Side-chain changes in a nanobody against a Clostridium Lar family protein

The starting design was a nanobody of 126 residues, modelled with its second complementarity-determining loop (CDR2) against a helix and a neighbouring loop of the target, a Lar family restriction alleviation protein from Clostridium. All structures and outcomes here are computed predictions, not laboratory measurements.

Target sequence: MWKMIKDCPFCNGSMELKTTYDTEWVECTKCKIKSHTELGDCYDEGFMCGEYIIPMWNKEVDYIKELKKSRI

Starting nanobody: QVQLQESGGGLVQAGGSLRLSCAASGSTSSIFLMGWYRQAPGKEREFVAGILRYGFTFYADSVKGRFTISRDNAKNTVYLQMNSLKPEDTAVYYCAVAANVRDGIDIFSVDYMDYWGQGTQVTVSS

Modelled complex:
Amino acid sequence: MWKMIKDCPFCNGSMELKTTYDTEWVECTKCKIKSHTELGDCYDEGFMCGEYIIPMWNKEVDYIKELKKSRI
Amino acid sequence: QVQLQESGGGLVQAGGSLRLSCAASGSTSSIFLMGWYRQAPGKEREFVAGILRYGFTFYADSVKGRFTISRDNAKNTVYLQMNSLKPEDTAVYYCAVAANVRDGIDIFSVDYMDYWGQGTQVTVSS
């Protein structure tokens, strides 16, 4: 998979992409934070696992990191 | 300081639906996590659903597939759509928000949240 899932902004643990037939989510391997998002069926032809959930997660991580940097 | 005002609670028959709202006011620019918790009589307050700034969501297993959390950033408001309600969903529902990123504390713990609403009663009759 070429898309990189950013580390958990709460505990710095690595994130994993998890999938079922019609559902995907990301889960932290350290603190076990788990989301559930209904995104495309990644087993359908022409779709990639994580295509929607990973950019959503990475955007949240970037925002939280900016909050940490902006603290005075 | 952040103030939270919940609304939308009430009495509903099993199988019915309710929509809760929680409006945040005050210093809201650093709120990165908004959530709903509930407390039934004699029980500890428990996590129900949460939402991050850009829409990434979390649900307790007991409500997954039945409840939907959403937010309107222009109104600083979080919503909880509760469908297929069951008598065991009866509780006082609390809105809560976090504005301080912390290490070492579970983000779903009541201790992680910085500000709390007053609560709104949801009663589901059989």

Residues are numbered sequentially along each chain, not by an antibody scheme. The binder's backbone from Arg53 to Phe56 hydrogen-bonded to Glu60 in the target helix. Binder Phe32, in CDR1, lay against target Phe10, Tyr63, Ile64 and Leu67, while CDR3 reached both the helix and the loop residues Phe10 and Ile33. Each variant was made from, and compared with, the best design so far, called the template.

With isoleucine in place of Leu52 in CDR2 and leucine in place of Ile107 in CDR3, the predicted association deteriorated sharply. Leu52 had rested on target Glu60, and Ile107 on target Phe10 and Ile33. The variant could not be placed reliably on the target, and the paired changes left the cause open.

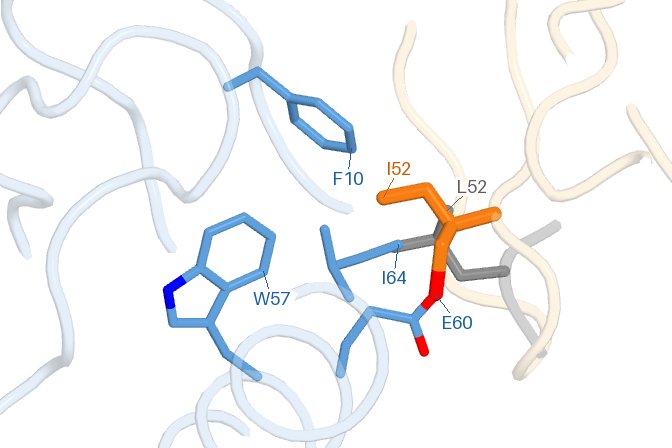
Isoleucine in place of binder Leu52 near target Phe10, Trp57, Glu60 and Ile64, with the old side chain gray, the new one orange and target residues blue. Dashes in these pictures mark polar contacts in a single prediction; the discussion ignores those that don't recur across predictions.

Leucine in place of Phe56 brought no real departure from the template's predicted affinity. The smaller CDR2 side chain gave up target Val26 and Ile53 but still met target Ser35, Met56, Trp57 and Glu60. This largely hydrophobic pocket apparently did not require an aromatic ring.

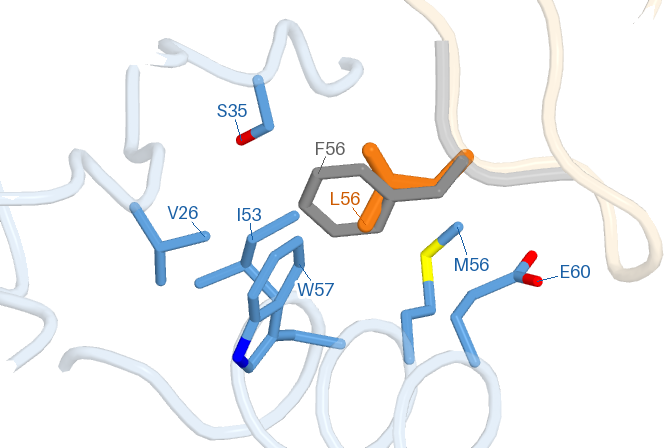
Leucine in place of binder Phe56, with target Val26, Ser35, Ile53, Met56, Trp57 and Glu60.

With leucine installed in place of Tyr54, the nanobody was predicted to be an equivalent binder. This CDR2 position kept target Lys59 and Glu60 but no longer reached Tyr63, and binder Gly55 and Phe56 lost their backbone bonds to Glu60. New packing of binder Leu52 on target Phe10 may have compensated.

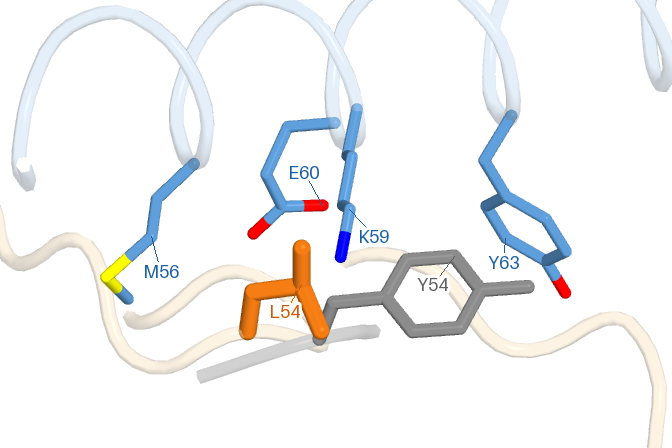
Leucine in place of binder Tyr54, with target Met56, Lys59, Glu60 and Tyr63.

Glutamate in place of Phe58 meant a predicted loss for complex formation. The CDR2 ring had covered target Ile33, Lys34 and Ser35, whereas glutamate only grazed Lys34. Binder Val101 gained target Phe10, but binder Phe56 lost its backbone bond to Glu60. An opposite charge near the lysine seemed a poor exchange for broad nonpolar contact.

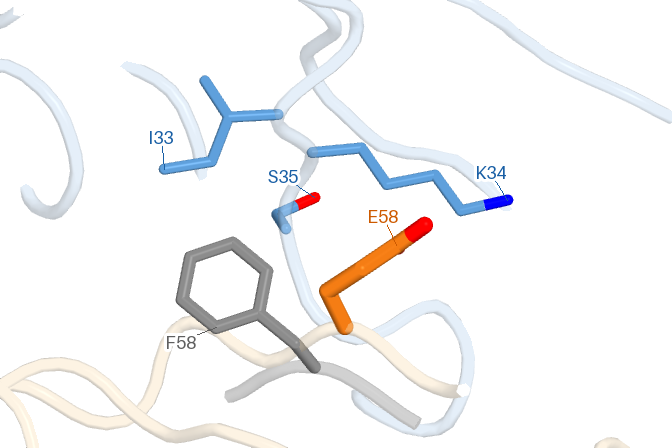
Glutamate in place of binder Phe58, with target Ile33, Lys34 and Ser35.

When valine stood in place of Ser30 in CDR1 and lysine in place of Phe56, modelled binding fell far below the template's. No dependable arrangement of the complex emerged. Ser30 had only brushed target Tyr63 and Leu67, so burying a charge in the Phe56 pocket was the likelier cause, although neither change was tested alone.

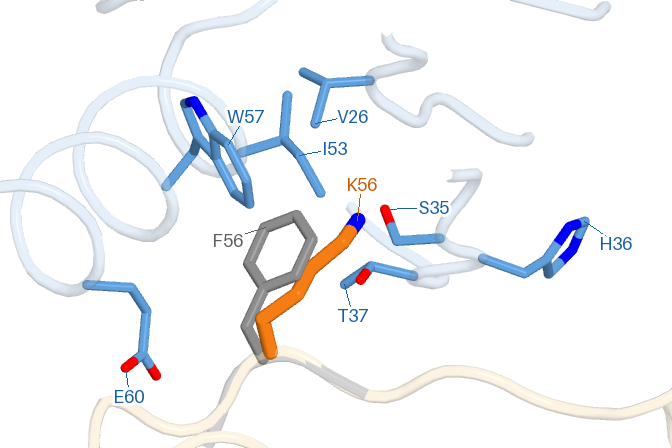
Lysine in place of binder Phe56, laid onto the template's pose, with target Val26, Ser35, His36, Thr37, Ile53, Trp57 and Glu60.

For the variant with only isoleucine in place of Leu52, predicted affinity declined steeply. Again there was no trustworthy placement, so this change sufficed to account for the first variant's result. Isoleucine has leucine's atoms but branches closer to the backbone, which may have disturbed the CDR2 turn around target Glu60.

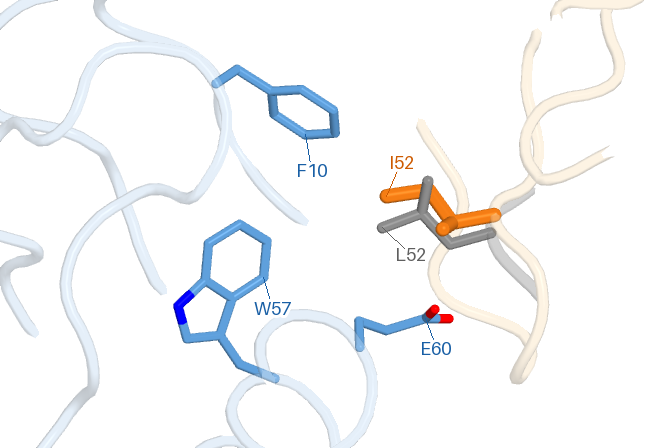
Isoleucine in place of binder Leu52, with target Phe10, Trp57 and Glu60.

With threonine in place of Leu52, the modelled association weakened. Threonine still packed on target Glu60 and added a hydrogen bond to it, but binder Arg53 and Gly55 lost their backbone bonds to that glutamate, and binder Phe56 left target Val26. The new bond apparently did not repay the disruption of the surrounding turn.

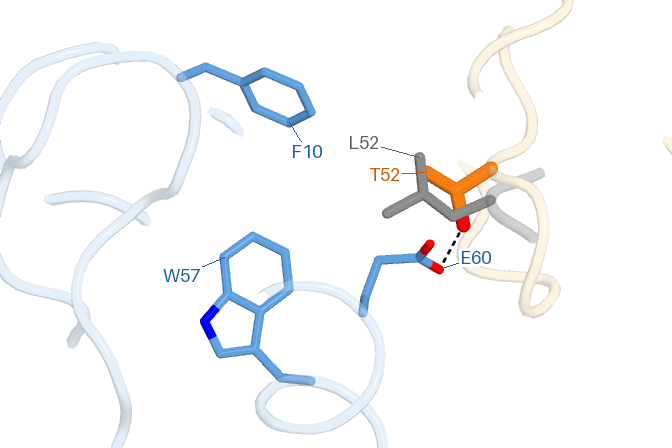
Threonine in place of binder Leu52, with target Phe10, Trp57 and Glu60.

Serine in place of Asn100 left predicted affinity level with the template. The CDR3 asparagine had scarcely reached target Arg71, and serine made no lasting contact, while binder Val101 picked up target Leu67. Little seemed to depend on this peripheral side chain.

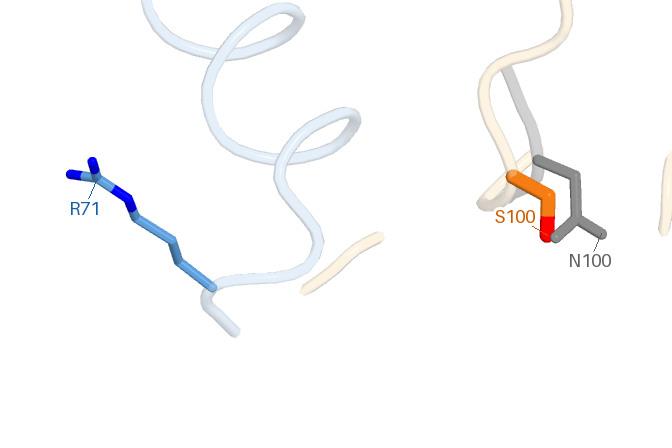
Serine in place of binder Asn100, with target Arg71.

With asparagine installed in place of Leu52, the nanobody was predicted to be a far inferior binder. It found no convincing position on the target. Asparagine resembles leucine in outline but is polar, suggesting that the site beside target Glu60 needed leucine's hydrophobic character as well as its shape.

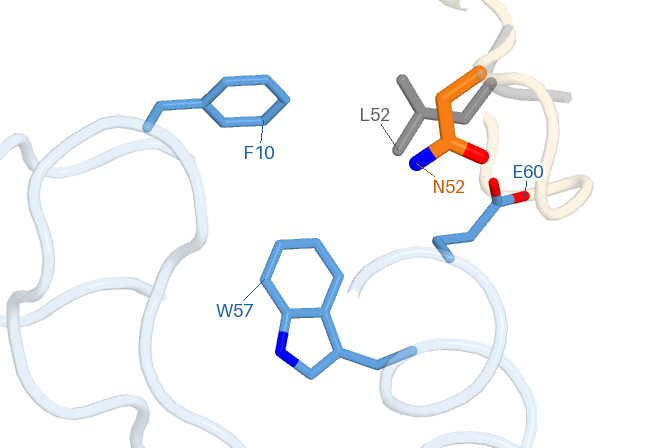
Asparagine in place of binder Leu52, laid onto the template's pose, with target Phe10, Trp57 and Glu60.

Leucine in place of Asn100 made no appreciable difference to modelled complex formation. Like asparagine, it only skimmed target Arg71, which fitted the picture of an edge position indifferent to polarity.

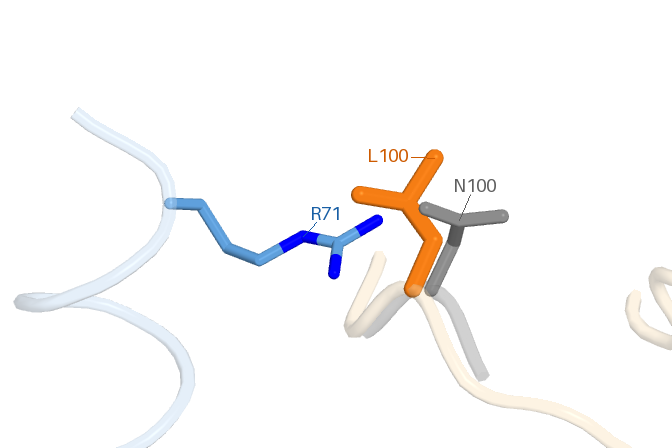
Leucine in place of binder Asn100, with target Arg71.

When arginine stood in place of Ile107, predicted binding deteriorated against the template. Arginine packed on the same target residues, Phe10 and Ile33, so the contacts alone did not explain the decline. Holding a charged group beside these nonpolar side chains may have been costly.

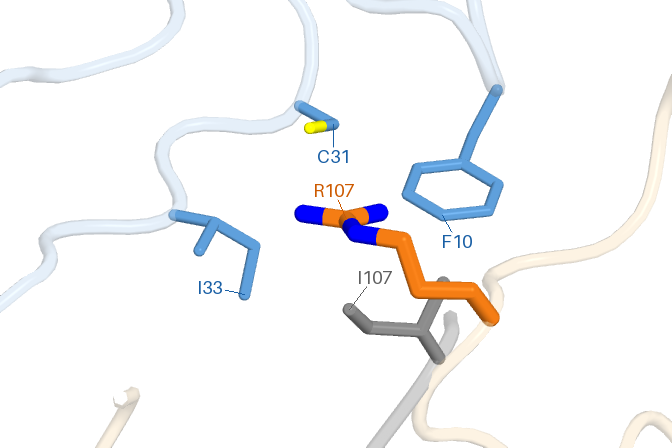
Arginine in place of binder Ile107, with target Phe10, Cys31 and Ile33.

For the variant with tryptophan in place of Arg53, predicted affinity held steady. Tryptophan preserved the packing on target Tyr63 and the backbone bond to Glu60, suggesting that arginine's charge was dispensable. Binder Ser29 and Phe32 lost their contacts with Tyr63, while binder Leu52 gained target Ile64.

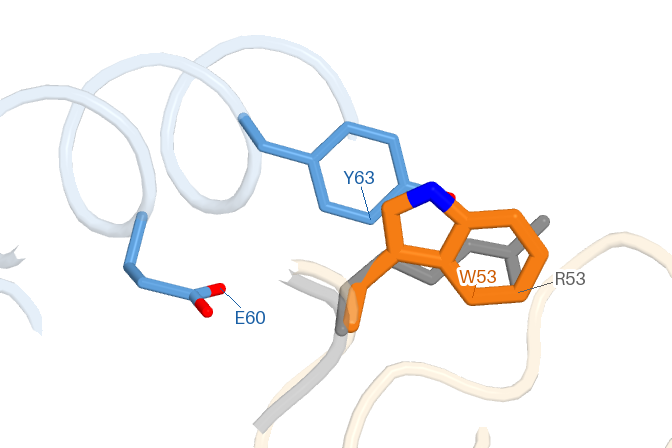
Tryptophan in place of binder Arg53, with target Glu60 and Tyr63.

With isoleucine in place of Phe56, the predicted association improved, and this variant became the template. Isoleucine packed on target Ser35, Met56, Trp57 and Glu60 and kept the backbone bond to Glu60. Leucine had made the same contacts without a gain, so the advantage may have lain in finer details of shape.

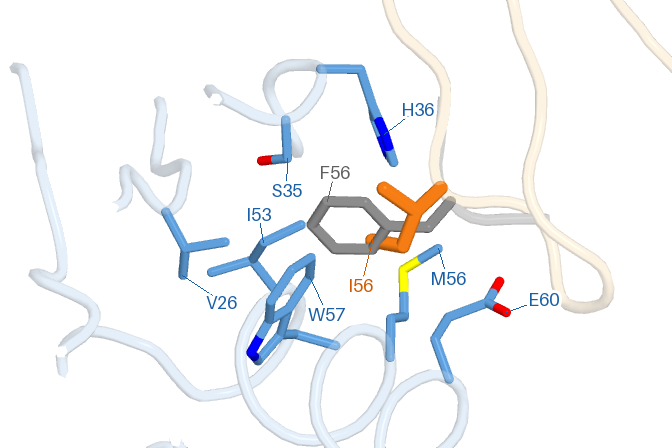
Isoleucine in place of binder Phe56, with target Val26, Ser35, His36, Ile53, Met56, Trp57 and Glu60.

Methionine in place of Ile56, together with phenylalanine in place of Ile105 in CDR3, brought a decline from the template's predicted affinity. Methionine extended to target His36 and Ile53, while neither residue at binder position 105 made steady contact. Binder Thr57 gained a hydrogen bond to target His36, Gly104 a backbone bond to target Phe10, and Val101 packing on target Leu67. These added contacts left the decline unexplained, and neither change could be singled out.

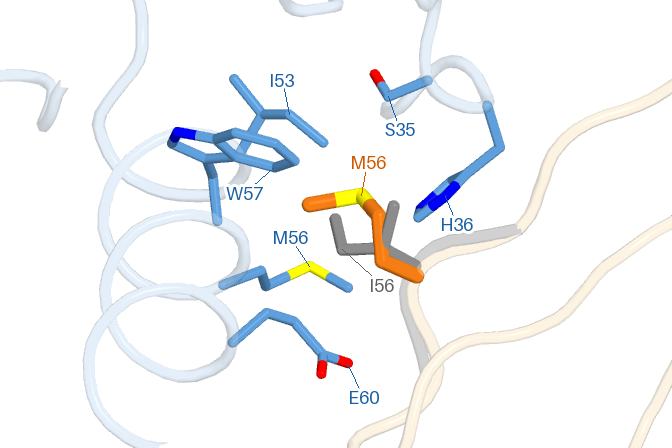
Methionine in place of binder Ile56, with target Ser35, His36, Ile53, Met56, Trp57 and Glu60.

With methionine in place of Ile56 and serine in place of Thr57, the nanobody was predicted to be a superior binder, and both changes were carried forward. Methionine again reached target Ile53. Serine retained threonine's backbone bonds with target His36 and added a side-chain hydrogen bond to it. A flexible pocket residue and a smaller neighbour may have suited each other, but the gain belonged to the pair, since the preceding variant had shown similar contacts.

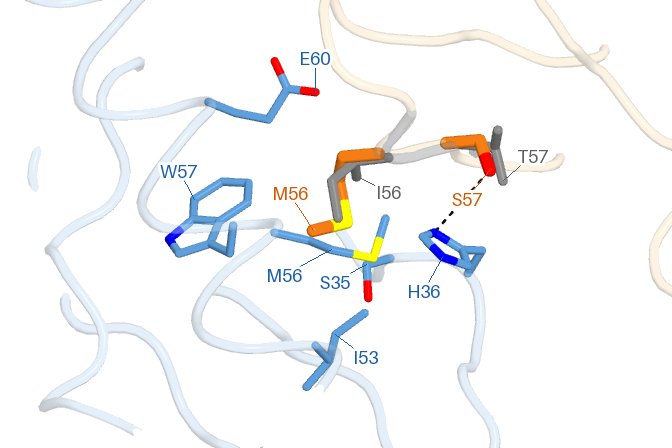
Methionine and serine in place of binder Ile56 and Thr57, with target Ser35, His36, Ile53, Met56, Trp57 and Glu60.

Threonine in place of Gly104 meant a predicted gain for complex formation, and it joined the template. The CDR3 glycine had lacked any steady contact, whereas threonine's backbone hydrogen-bonded to that of target Phe10. Binder Phe32 lost target Tyr63, and binder Val101 lost target Ile64. Threonine is less flexible than glycine and may have steadied the loop in a favorable shape.

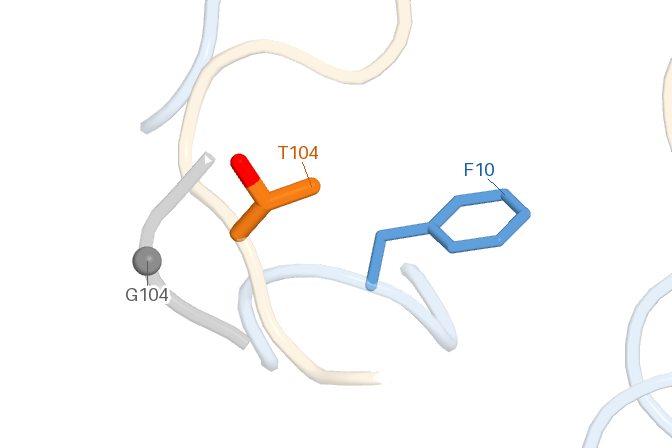
Threonine in place of binder Gly104, with target Phe10.

When phenylalanine alone stood in place of Ile105, modelled binding held even with the template. Isoleucine had lightly touched target Cys11 and Cys31, and the ring packed on both and on target Lys30. Binder Leu52, which by now rested on target Phe10, lost that contact, perhaps cancelling any benefit. The change was not kept.

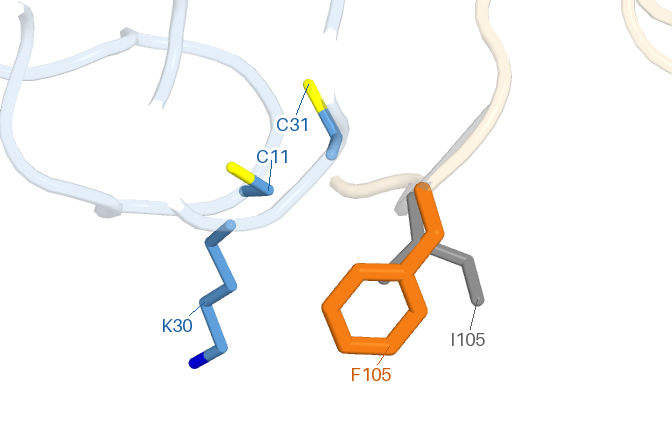
Phenylalanine in place of binder Ile105, with target Cys11, Lys30 and Cys31.

For the variant with leucine in place of Phe108, predicted affinity stayed about the same. This CDR3 position let go of target Ile33, but binder Ile107 regained contact with it, while binder Leu52 lost target Phe10. Either neighbour seemed able to cover Ile33, and the template stood.

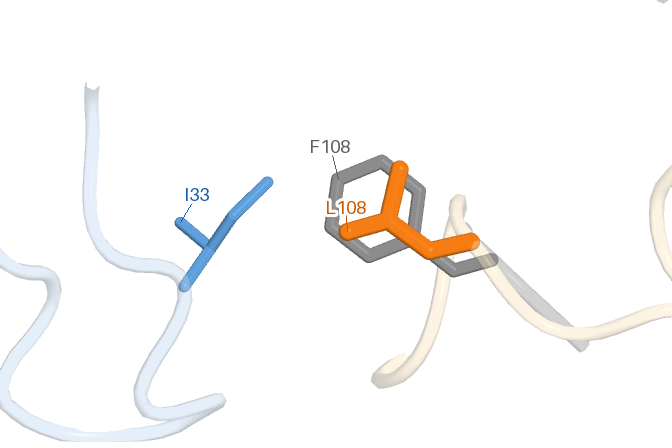
Leucine in place of binder Phe108, with target Ile33.

With lysine in place of Leu52 and leucine in place of Gly55, the predicted association deteriorated severely, leaving no credible model of the complex. Leu52 had packed on target Phe10 and Glu60, and Gly55 had bonded to Glu60 through its backbone. Either a charge at the first position or added bulk at the second could have upset the turn.

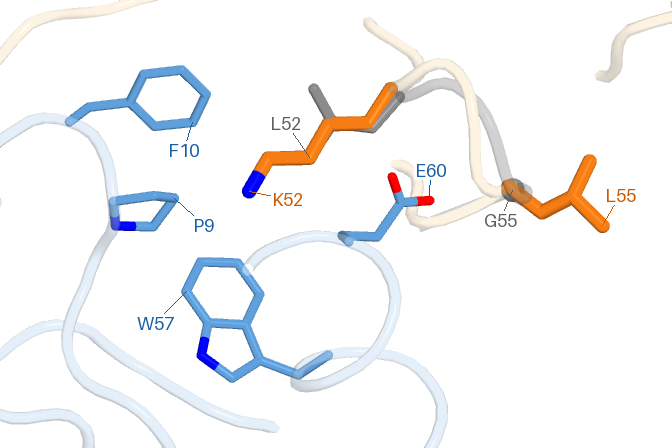
Lysine and leucine in place of binder Leu52 and Gly55, laid onto the template's pose, with target Pro9, Phe10, Trp57 and Glu60.

The best design overall therefore carried methionine in place of Phe56, serine in place of Thr57 and threonine in place of Gly104. It was predicted to bind far better than the starting design, with a confidently modelled interface. That model also showed a salt bridge from binder Asp103 to target Lys68 and a hydrogen bond from binder Asn100 to target Arg71.

Final nanobody: QVQLQESGGGLVQAGGSLRLSCAASGSTSSIFLMGWYRQAPGKEREFVAGILRYGMSFYADSVKGRFTISRDNAKNTVYLQMNSLKPEDTAVYYCAVAANVRDTIDIFSVDYMDYWGQGTQVTVSS

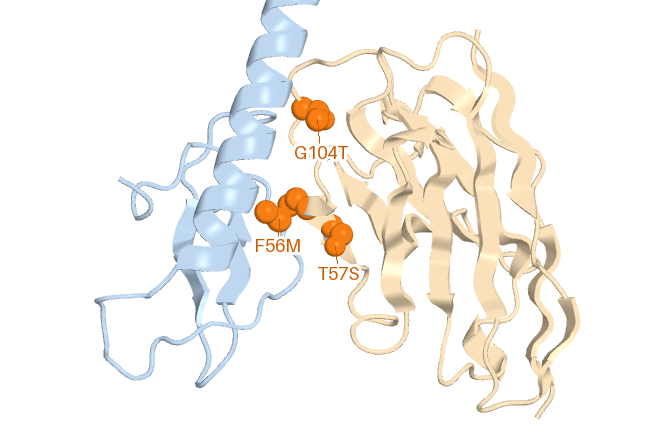
The whole final complex, with the target pale blue, the binder pale orange and the side chains that differ from the start as orange spheres.

For this target, the predictions favored a CDR2 turn that offered its backbone to Glu60, with leucine at binder position 52. The pocket by target Met56 and Trp57 suited a hydrophobic residue at binder position 56, either isoleucine or, together with Ser57 bonding to target His36, methionine. The target loops were best met by Phe58 across Ile33 to Ser35, nonpolar Ile107 on Phe10, and Thr104 at the backbone of Phe10. Binder Phe32, never varied, bridged target Phe10 and the helix.

Binder positions 53, 54, 100, 105 and 108 tolerated the single changes tried. The predictions argued against isoleucine or polar residues at position 52, against charge at 58 and 107, and, less certainly, against lysine at 56. Additional contacts did not by themselves promise tighter predicted binding.